# Mutating an antibody Fv against a DNA mismatch repair protein

The target was a DNA mismatch repair protein from Microbacteriaceae, possibly a single domain of it.

Target sequence: MTTLAFTGSQAVTRPGLHLVQLHDELWRVTRPSGDVLGYVEQFRVRAGLRFRAKRFIARQRRFVEMGEFWSMDDAVDCFGF

Starting Fv, with heavy (HC) and light (LC) chains each numbered sequentially: VH: QVQLQESGPGLVKPSETLSLTCTVSGFSVSQSVLHWVRQAPGKGLEWLGVIFASGYTYYNTPFTSRLTISVDTSKNQFSLKLSSVTAADTAVYYCARKGRLALLHWGQGTLVTVSS VL: EIVLTQSPDFQSVTPKEKVTITCRASQSVESALHWYQQKPDQSPKLLIKHATTLQSGIPSRFSGSGSGTDFTLTINSLEAEDAATYYCQQNYDYPYTFGQGTKLEIK

This is the structural model for those sequences.
Amino acid sequence: MTTLAFTGSQAVTRPGLHLVQLHDELWRVTRPSGDVLGYVEQFRVRAGLRFRAKRFIARQRRFVEMGEFWSMDDAVDCFGF
Amino acid sequence: QVQLQESGPGLVKPSETLSLTCTVSGFSVSQSVLHWVRQAPGKGLEWLGVIFASGYTYYNTPFTSRLTISVDTSKNQFSLKLSSVTAADTAVYYCARKGRLALLHWGQGTLVTVSS
Amino acid sequence: EIVLTQSPDFQSVTPKEKVTITCRASQSVESALHWYQQKPDQSPKLLIKHATTLQSGIPSRFSGSGSGTDFTLTINSLEAEDAATYYCQQNYDYPYTFGQGTKLEIK
């Protein structure tokens, strides 16, 4: 698990995005306003750790997978529109 | 170094399908958020759509029935097809790769003229 | 969709002077507003991202300000090579939209 700063605060501050770790392998991605954009899941495969980005698509009223990546940073990049 | 290069026919007849390919180097298309943008001669920039690593696409409203963006991971390319073209589709077409916040890497652009 | 309106459409400017270009959004885009420079026959080039952050490699005479609906691009001491068309662009929500552009020329 990648350790982020979350001692009672948002784990990572990026311009335009906040990540809140909900569980060891799950982060919620929000706008600074608090609007939920989606989440990132960490999971293990034979070759190491991967991260899956899922966005909430309001028009479809469901979460849609955006991709799987080898880094948290690449997964989070899916949430900048 | 990151590079994007558009390629395809510069002339397309009305009612036919405009088809372009963007070849990417320095990055894998399978791990990038990739866009198409166009610019009619003398006019401003118009966003066409995006494709995500999973293959999910979102198209600008006027193009939802005519536009297809797809990726070919084996060739490290992604493409645009725009069906039923008219003279209004004459433009320079750009492929672009999103960085963390904004469209960061752009191809050089390719002019497509729609004419009889 | 979010409409971006730039002002002015065109400006002829003396070298070394300060230039201000504005972009107004039809609804709040928070800080998801970016600025691009485009010279004739060239691709757009990212100048400012997230309203105020200068892109790596861009001269410090460029700066951005604003949030919400009102944004400004400033060139503090205009250079000859800054003659170009400037676009604001939002990605707060799909579809991405661009302002209509501001063309700067050197007197």

All structures and binding changes described here were predicted by computation, not observed in experiments.

## Candidate 1: HC F52L and LC Y92L

Carrying HC F52L and LC Y92L, the binder was predicted to be severely impaired relative to the starting baseline. HC F52 had rested against target M66 and C78, while LC Y92 lay against target R31 and hydrogen-bonded to it through its backbone. Leucine is hydrophobic but lacks a broad aromatic face. The variant could not be placed reliably on the target, so neither mutation could be singled out. Both were discarded.

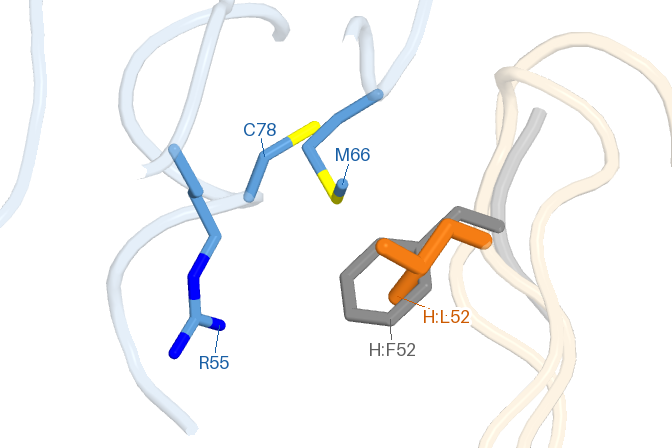
HC F52L overlaid on the earlier pose, with the old side chain gray, the new one orange, and target R55, M66 and C78 blue. Throughout, dashed lines are the polar contacts of just the one model drawn; only those that persist from model to model count as bonds in the text.

## Candidate 2: LC Y94F

The predicted effect of LC Y94F on binding was positive. Tyrosine had only grazed target R55, whereas phenylalanine packed against both R55 and F81. Removing the hydroxyl probably let the ring settle closer. HC K98 also gained a hydrogen bond to the backbone of target D77. This candidate became the baseline.

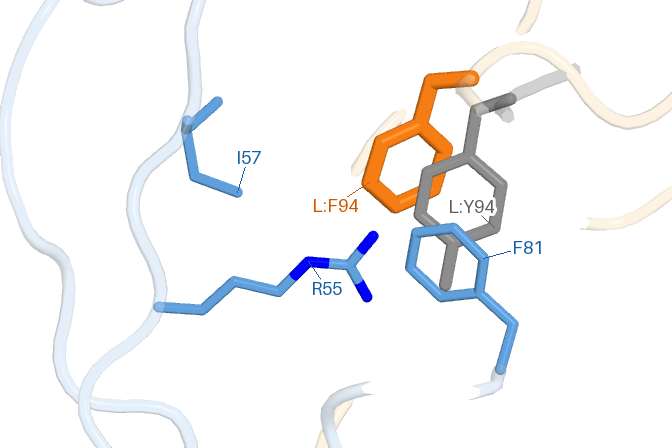
LC Y94F with target R55, I57 and F81.

## Candidate 3: HC S54G and HC R100N

Given HC S54G and HC R100N, the binder was expected to bind far worse. HC S54 had hydrogen-bonded to the backbone of target E65 and M66, and HC R100 had formed salt bridges with target D73, D74 and D77. Glycine lacks the hydroxyl and asparagine the charge, so either loss could have mattered, but no dependable model of the complex emerged. The baseline stood.

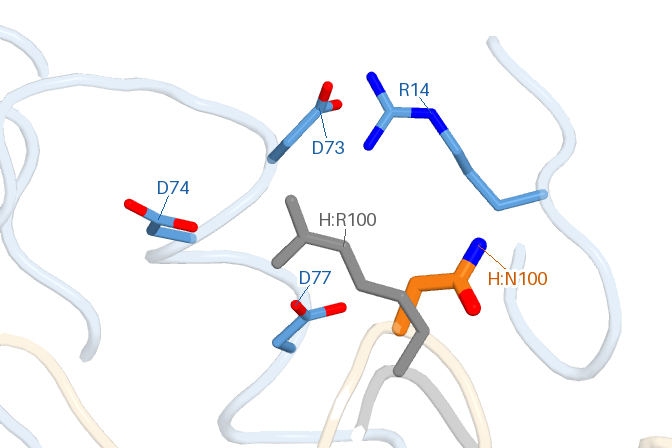
HC R100N with target R14, D73, D74 and D77.

## Candidate 4: HC R100L and LC Y92M

Next to the baseline, the variant with HC R100L and LC Y92M was predicted to bind worse. LC M92 preserved the packing and backbone hydrogen bond to target R31. HC L100, however, gave up the salt bridges and scarcely reached target D77. Leaving this acidic patch without its charged partner was the likelier cost. Neither mutation was kept.

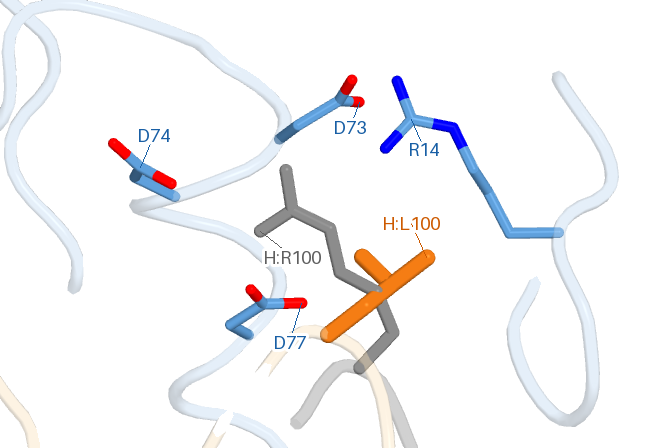
HC R100L with target R14, D73, D74 and D77.

## Candidate 5: HC G99K and HC R100Y

HC G99K with HC R100Y improved predicted binding. Where glycine had made no lasting contact, HC K99 formed a salt bridge with target D74. HC Y100 lost arginine's salt bridges but hydrogen-bonded to target D77 through its backbone. Shifting the positive charge along the loop plausibly satisfied the acidic helix while relieving repulsion from target R14, which had lain close to the arginine.

HC Q31 also gained hydrogen bonds to the backbone of target E68 and W70, and packing against W70. The two mutations, whose contributions were not separated, entered the baseline together.

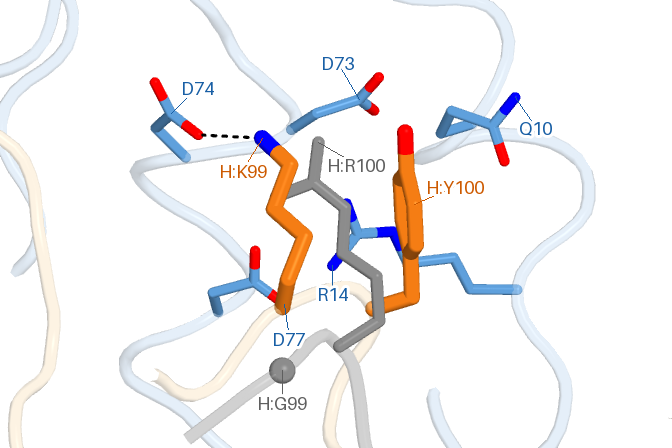
HC G99K and HC R100Y with target Q10, R14, D73, D74 and D77.

## Candidate 6: HC S32Y and LC E30Q

The variant with HC S32Y and LC E30Q was computed to be strongly affinity-lowering. HC S32 had brushed target F69, but the larger tyrosine found no stable partner, and neighboring HC Q31 lost its hold on target W70. LC Q30 kept a hydrogen bond to target S33 but stopped packing against R31. The bulky ring may have disturbed its loop, although that was not tested alone. Both mutations were dropped.

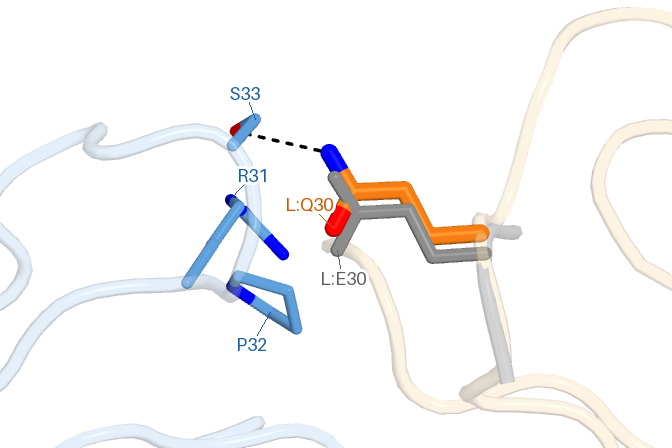
LC E30Q with target R31, P32 and S33.

## Candidate 7: HC A102V and LC F94E

Carrying HC A102V and LC F94E, the binder was improved in predicted binding over the baseline. HC position 102 made no persistent target contact before or after, and LC E94 lay against target F81 as phenylalanine had. HC L101 traded packing on target D77 for P15, LC E30 left target R31, and LC N91 lost a hydrogen bond to the backbone of target G80. These contacts did not readily explain the gain. Both mutations were carried forward.

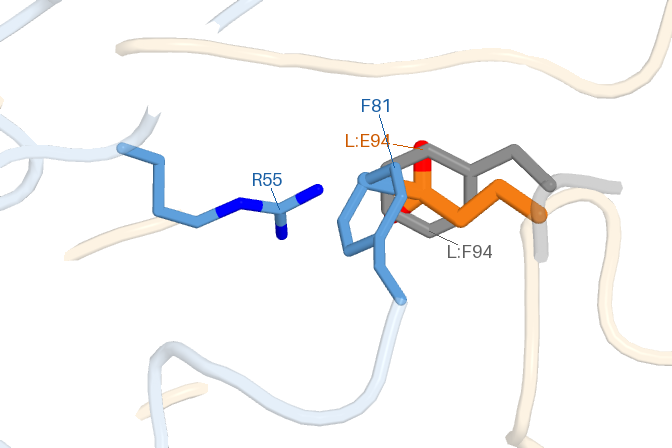
LC F94E with target R55 and F81.

## Candidate 8: HC S54Y and LC E30L

The modelled effect of HC S54Y with LC E30L was roughly neutral. HC Y54 kept the backbone-to-backbone hydrogen bond with target M66, spread across E65 to E68 and hydrogen-bonded to E68. That may have offset the loss of serine's side-chain hydrogen bonds. LC L30 touched target P32 just as glutamate had. The baseline was retained.

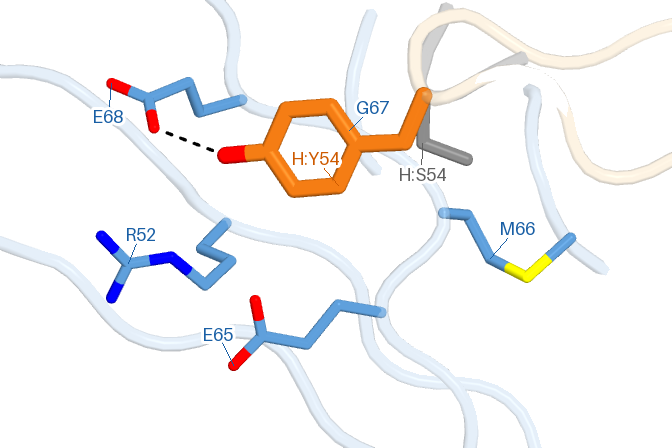
HC S54Y with target R52, E65, M66, G67 and E68.

## Candidate 9: HC Q31N and LC E94V

Given HC Q31N and LC E94V, the binder was expected to bind worse. Asparagine, a methylene shorter than glutamine, hydrogen-bonded to target D74 but no longer engaged the backbone of E68 and W70 or packed against F69 and W70. LC V94 still touched target F81. Reduced reach at HC position 31 was a plausible cause, though removing the LC charge may also have contributed. Neither mutation was adopted.

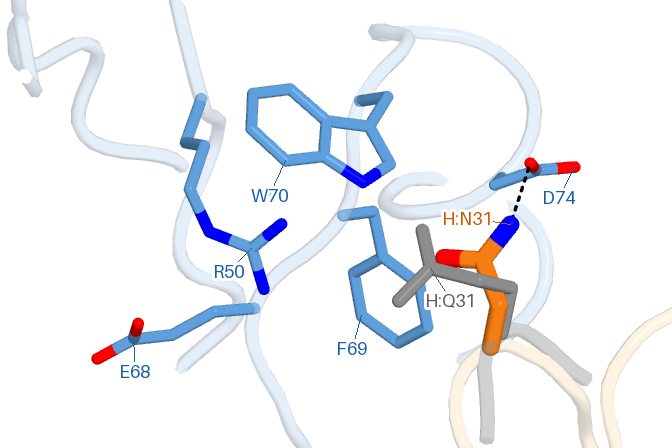
HC Q31N with target R50, E68, F69, W70 and D74.

## Candidate 10: HC Q31F

Next to the baseline, the HC Q31F variant was predicted to bind about equally well. Phenylalanine lost glutamine's hydrogen bonds but stayed against target F69 and W70, suggesting that aromatic packing could compensate. HC L101 also lost contact with target P15 at no evident net cost. The baseline kept glutamine.

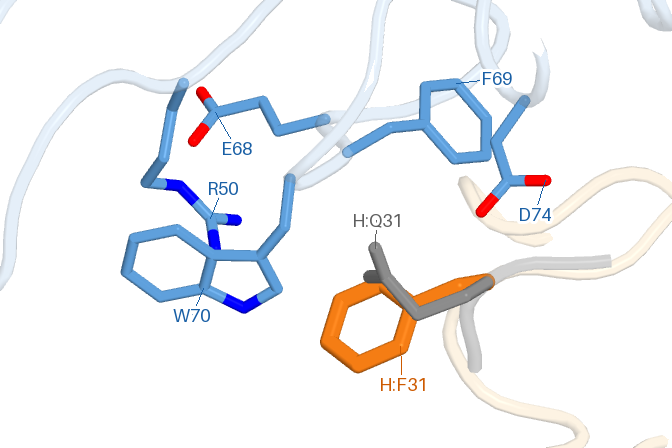
HC Q31F with target R50, E68, F69, W70 and D74.

## Candidate 11: HC V33D and LC E94D

HC V33D with LC E94D greatly weakened predicted binding. HC V33 had packed against target D77 and C78, so aspartate there probably brought a poorly solvated negative charge up to an acidic surface. LC E94D kept its charge but shortened the side chain that had touched target F81. The binding orientation was too uncertain to check either explanation, and the pair was rejected.

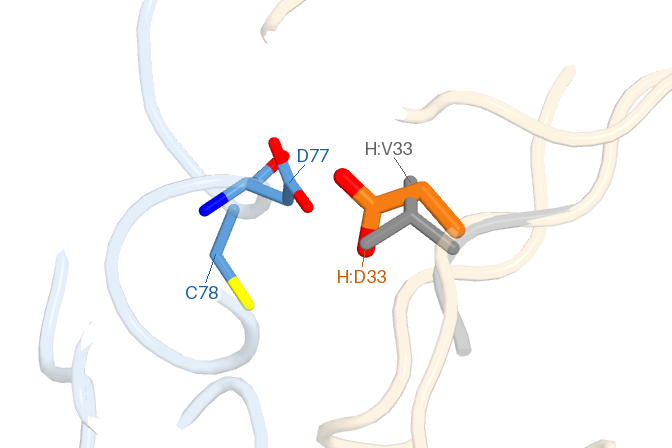
HC V33D overlaid on the earlier pose, with target D77 and C78.

## Candidate 12: HC F52L and LC E30Y

The variant with HC F52L and LC E30Y was predicted to be affinity-lowering. HC L52 still met target M66, C78 and F81, and LC Y30 still met target P32. Among other shifts, HC Y56 exchanged target V64 for F81, and LC D93 gained a salt bridge with target R31. The contacts gave no clear cause, although both candidates containing HC F52L fared poorly, hinting that leucine filled this site less well. The baseline stood.

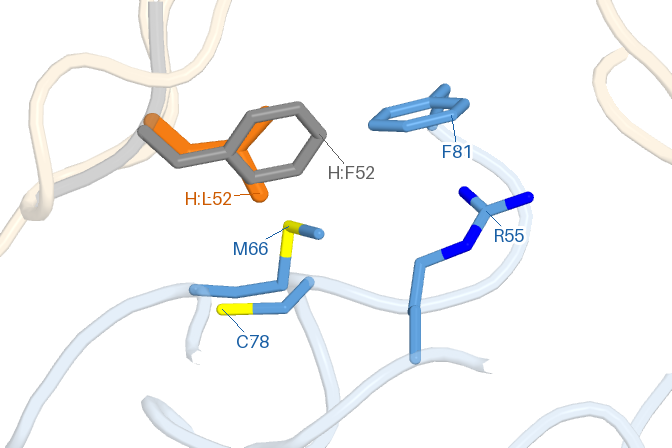
HC F52L with target R55, M66, C78 and F81.

## Candidate 13: HC V33T

Carrying HC V33T, the binder was essentially unchanged in predicted binding. Threonine touched target D77 and C78 more lightly than valine, while LC N91 regained its hydrogen bond to the backbone of target G80. The site apparently tolerated a hydroxyl on an uncharged side chain of valine's shape. Valine remained in the baseline.

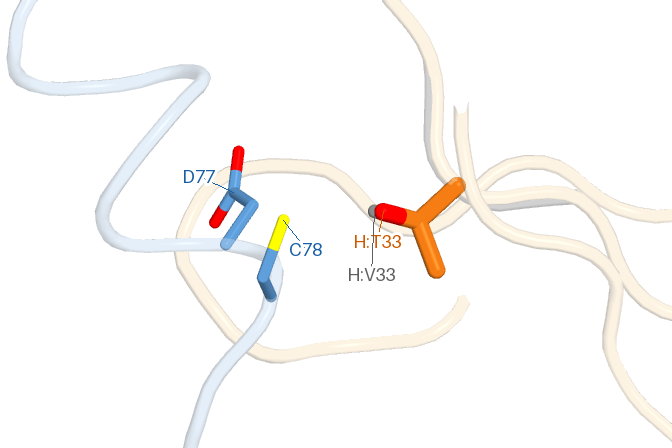
HC V33T with target D77 and C78.

## Candidate 14: HC F52H and HC Y56F

The computed effect of HC F52H with HC Y56F was negative. HC F56 preserved tyrosine's packing against target I57, V64 and M66. HC H52 retained target M66 and C78 but lost F81, so its smaller, more polar ring seemed the likelier liability on this hydrophobic patch. Both mutations were set aside.

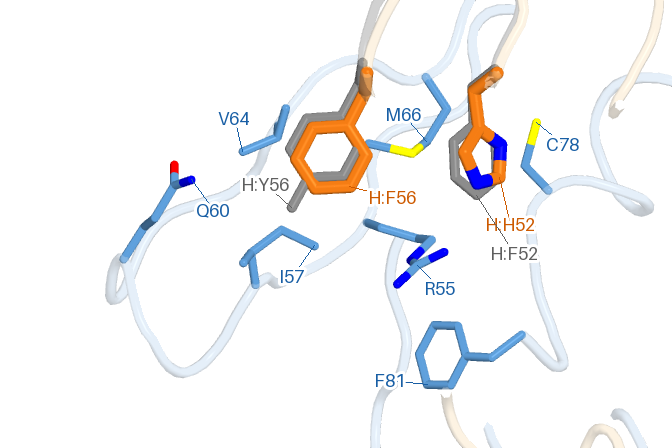
HC F52H and HC Y56F with target R55, I57, Q60, V64, M66, C78 and F81.

## Candidate 15: HC Q31V and HC A53M

Given HC Q31V and HC A53M, the binder was expected to bind far worse. HC V31 reached only target F69, losing W70 and glutamine's hydrogen bonds. HC M53 kept its backbone pairing with target M66 and extended over G67, E68 and F69. Valine may have been too short, or methionine too bulky for such a close approach between backbones. Neither was retained.

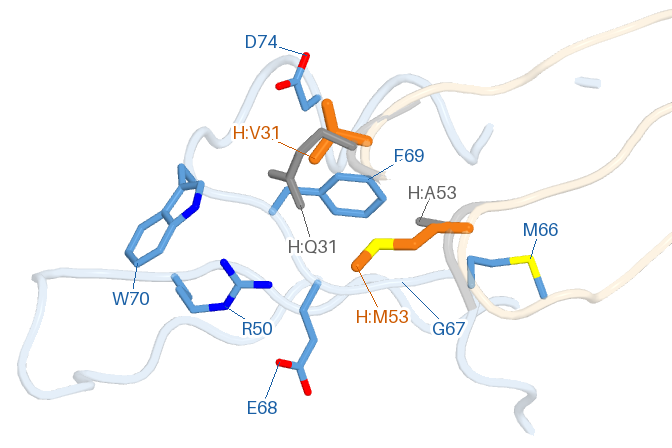
HC Q31V and HC A53M with target R50, M66, G67, E68, F69, W70 and D74.

## Candidate 16: HC S54H and HC L101H

Next to the baseline, the variant with HC S54H and HC L101H was modelled as binding worse. HC H54 packed much as tyrosine had in candidate 8, but without the hydrogen bond to target E68. HC H101 kept target L17 and V76, lost P15 and hydrogen-bonded to R14. Placing a polar ring among nonpolar groups could have been costly, as could losing serine's hydrogen bonds. The baseline was unchanged.

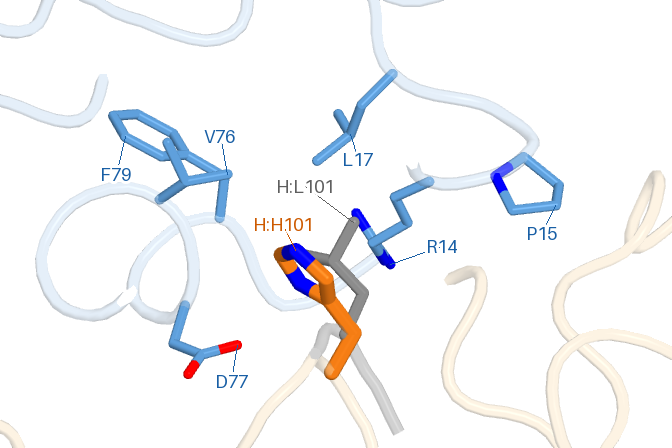
HC L101H with target R14, P15, L17, V76, D77 and F79.

## Candidate 17: HC A53M and HC K98W

HC A53M with HC K98W sharply weakened predicted binding. This time HC M53 lost the backbone pairing with target M66. HC W98 still hydrogen-bonded to the backbone of target D77 and touched G80, but gave up lysine's charge and its bond to the F79 backbone. HC V33 also came away from target D77 and C78, suggesting that the added bulk pushed the surfaces apart. Both mutations were discarded.

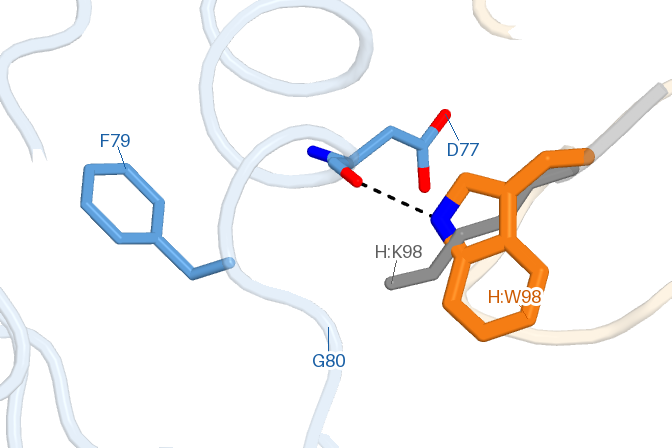
HC K98W with target D77, F79 and G80.

## The final design and what the predictions favored

Candidate 7 was the best design, with predicted binding far better than at the start. Relative to the starting sequence, it carried HC G99K, HC R100Y, HC A102V and LC Y94E.

Final sequence: VH: QVQLQESGPGLVKPSETLSLTCTVSGFSVSQSVLHWVRQAPGKGLEWLGVIFASGYTYYNTPFTSRLTISVDTSKNQFSLKLSSVTAADTAVYYCARKKYLVLLHWGQGTLVTVSS VL: EIVLTQSPDFQSVTPKEKVTITCRASQSVESALHWYQQKPDQSPKLLIKHATTLQSGIPSRFSGSGSGTDFTLTINSLEAEDAATYYCQQNYDEPYTFGQGTKLEIK

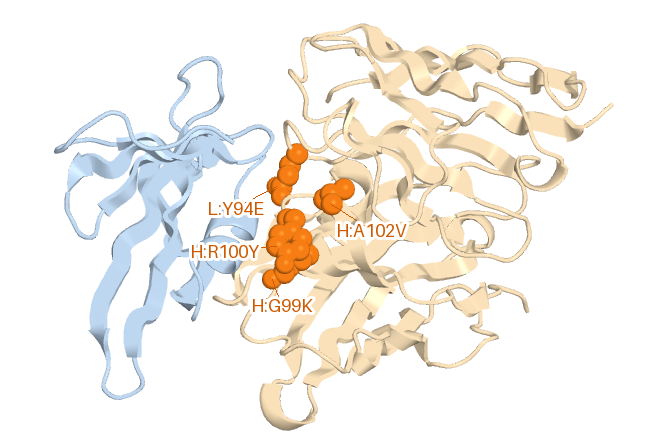
The final complex, with the target pale blue, the binder pale orange and the side chains that differ from the start as orange spheres.

Against the target's acidic helix, the predictions favored HC K99 paired with target D74, an uncharged HC Y100 beside it, and HC K98 bonding to the target backbone at D77 and F79. Nonpolar target surfaces suited hydrophobic partners: HC F52 on target M66, C78 and F81, HC Y56 on target I57, V64 and M66, and HC L101 on target P15, L17 and V76.

Along the target strand, they favored a small HC A53 and backbone pairing from HC positions 53 and 54 to target M66. HC position 31 did best with glutamine or phenylalanine, which reached both target F69 and W70, and HC position 33 accepted valine or threonine. LC Y92 held target R31, and LC E94 lay against target F81.

The predictions argued against smaller or more polar residues at HC position 52, bulk at HC positions 32, 53 and 98, an acid at HC position 33, histidine at HC position 101, and removing the HC R100 charge without replacing it nearby. Each of these cautions was inferred from paired mutations.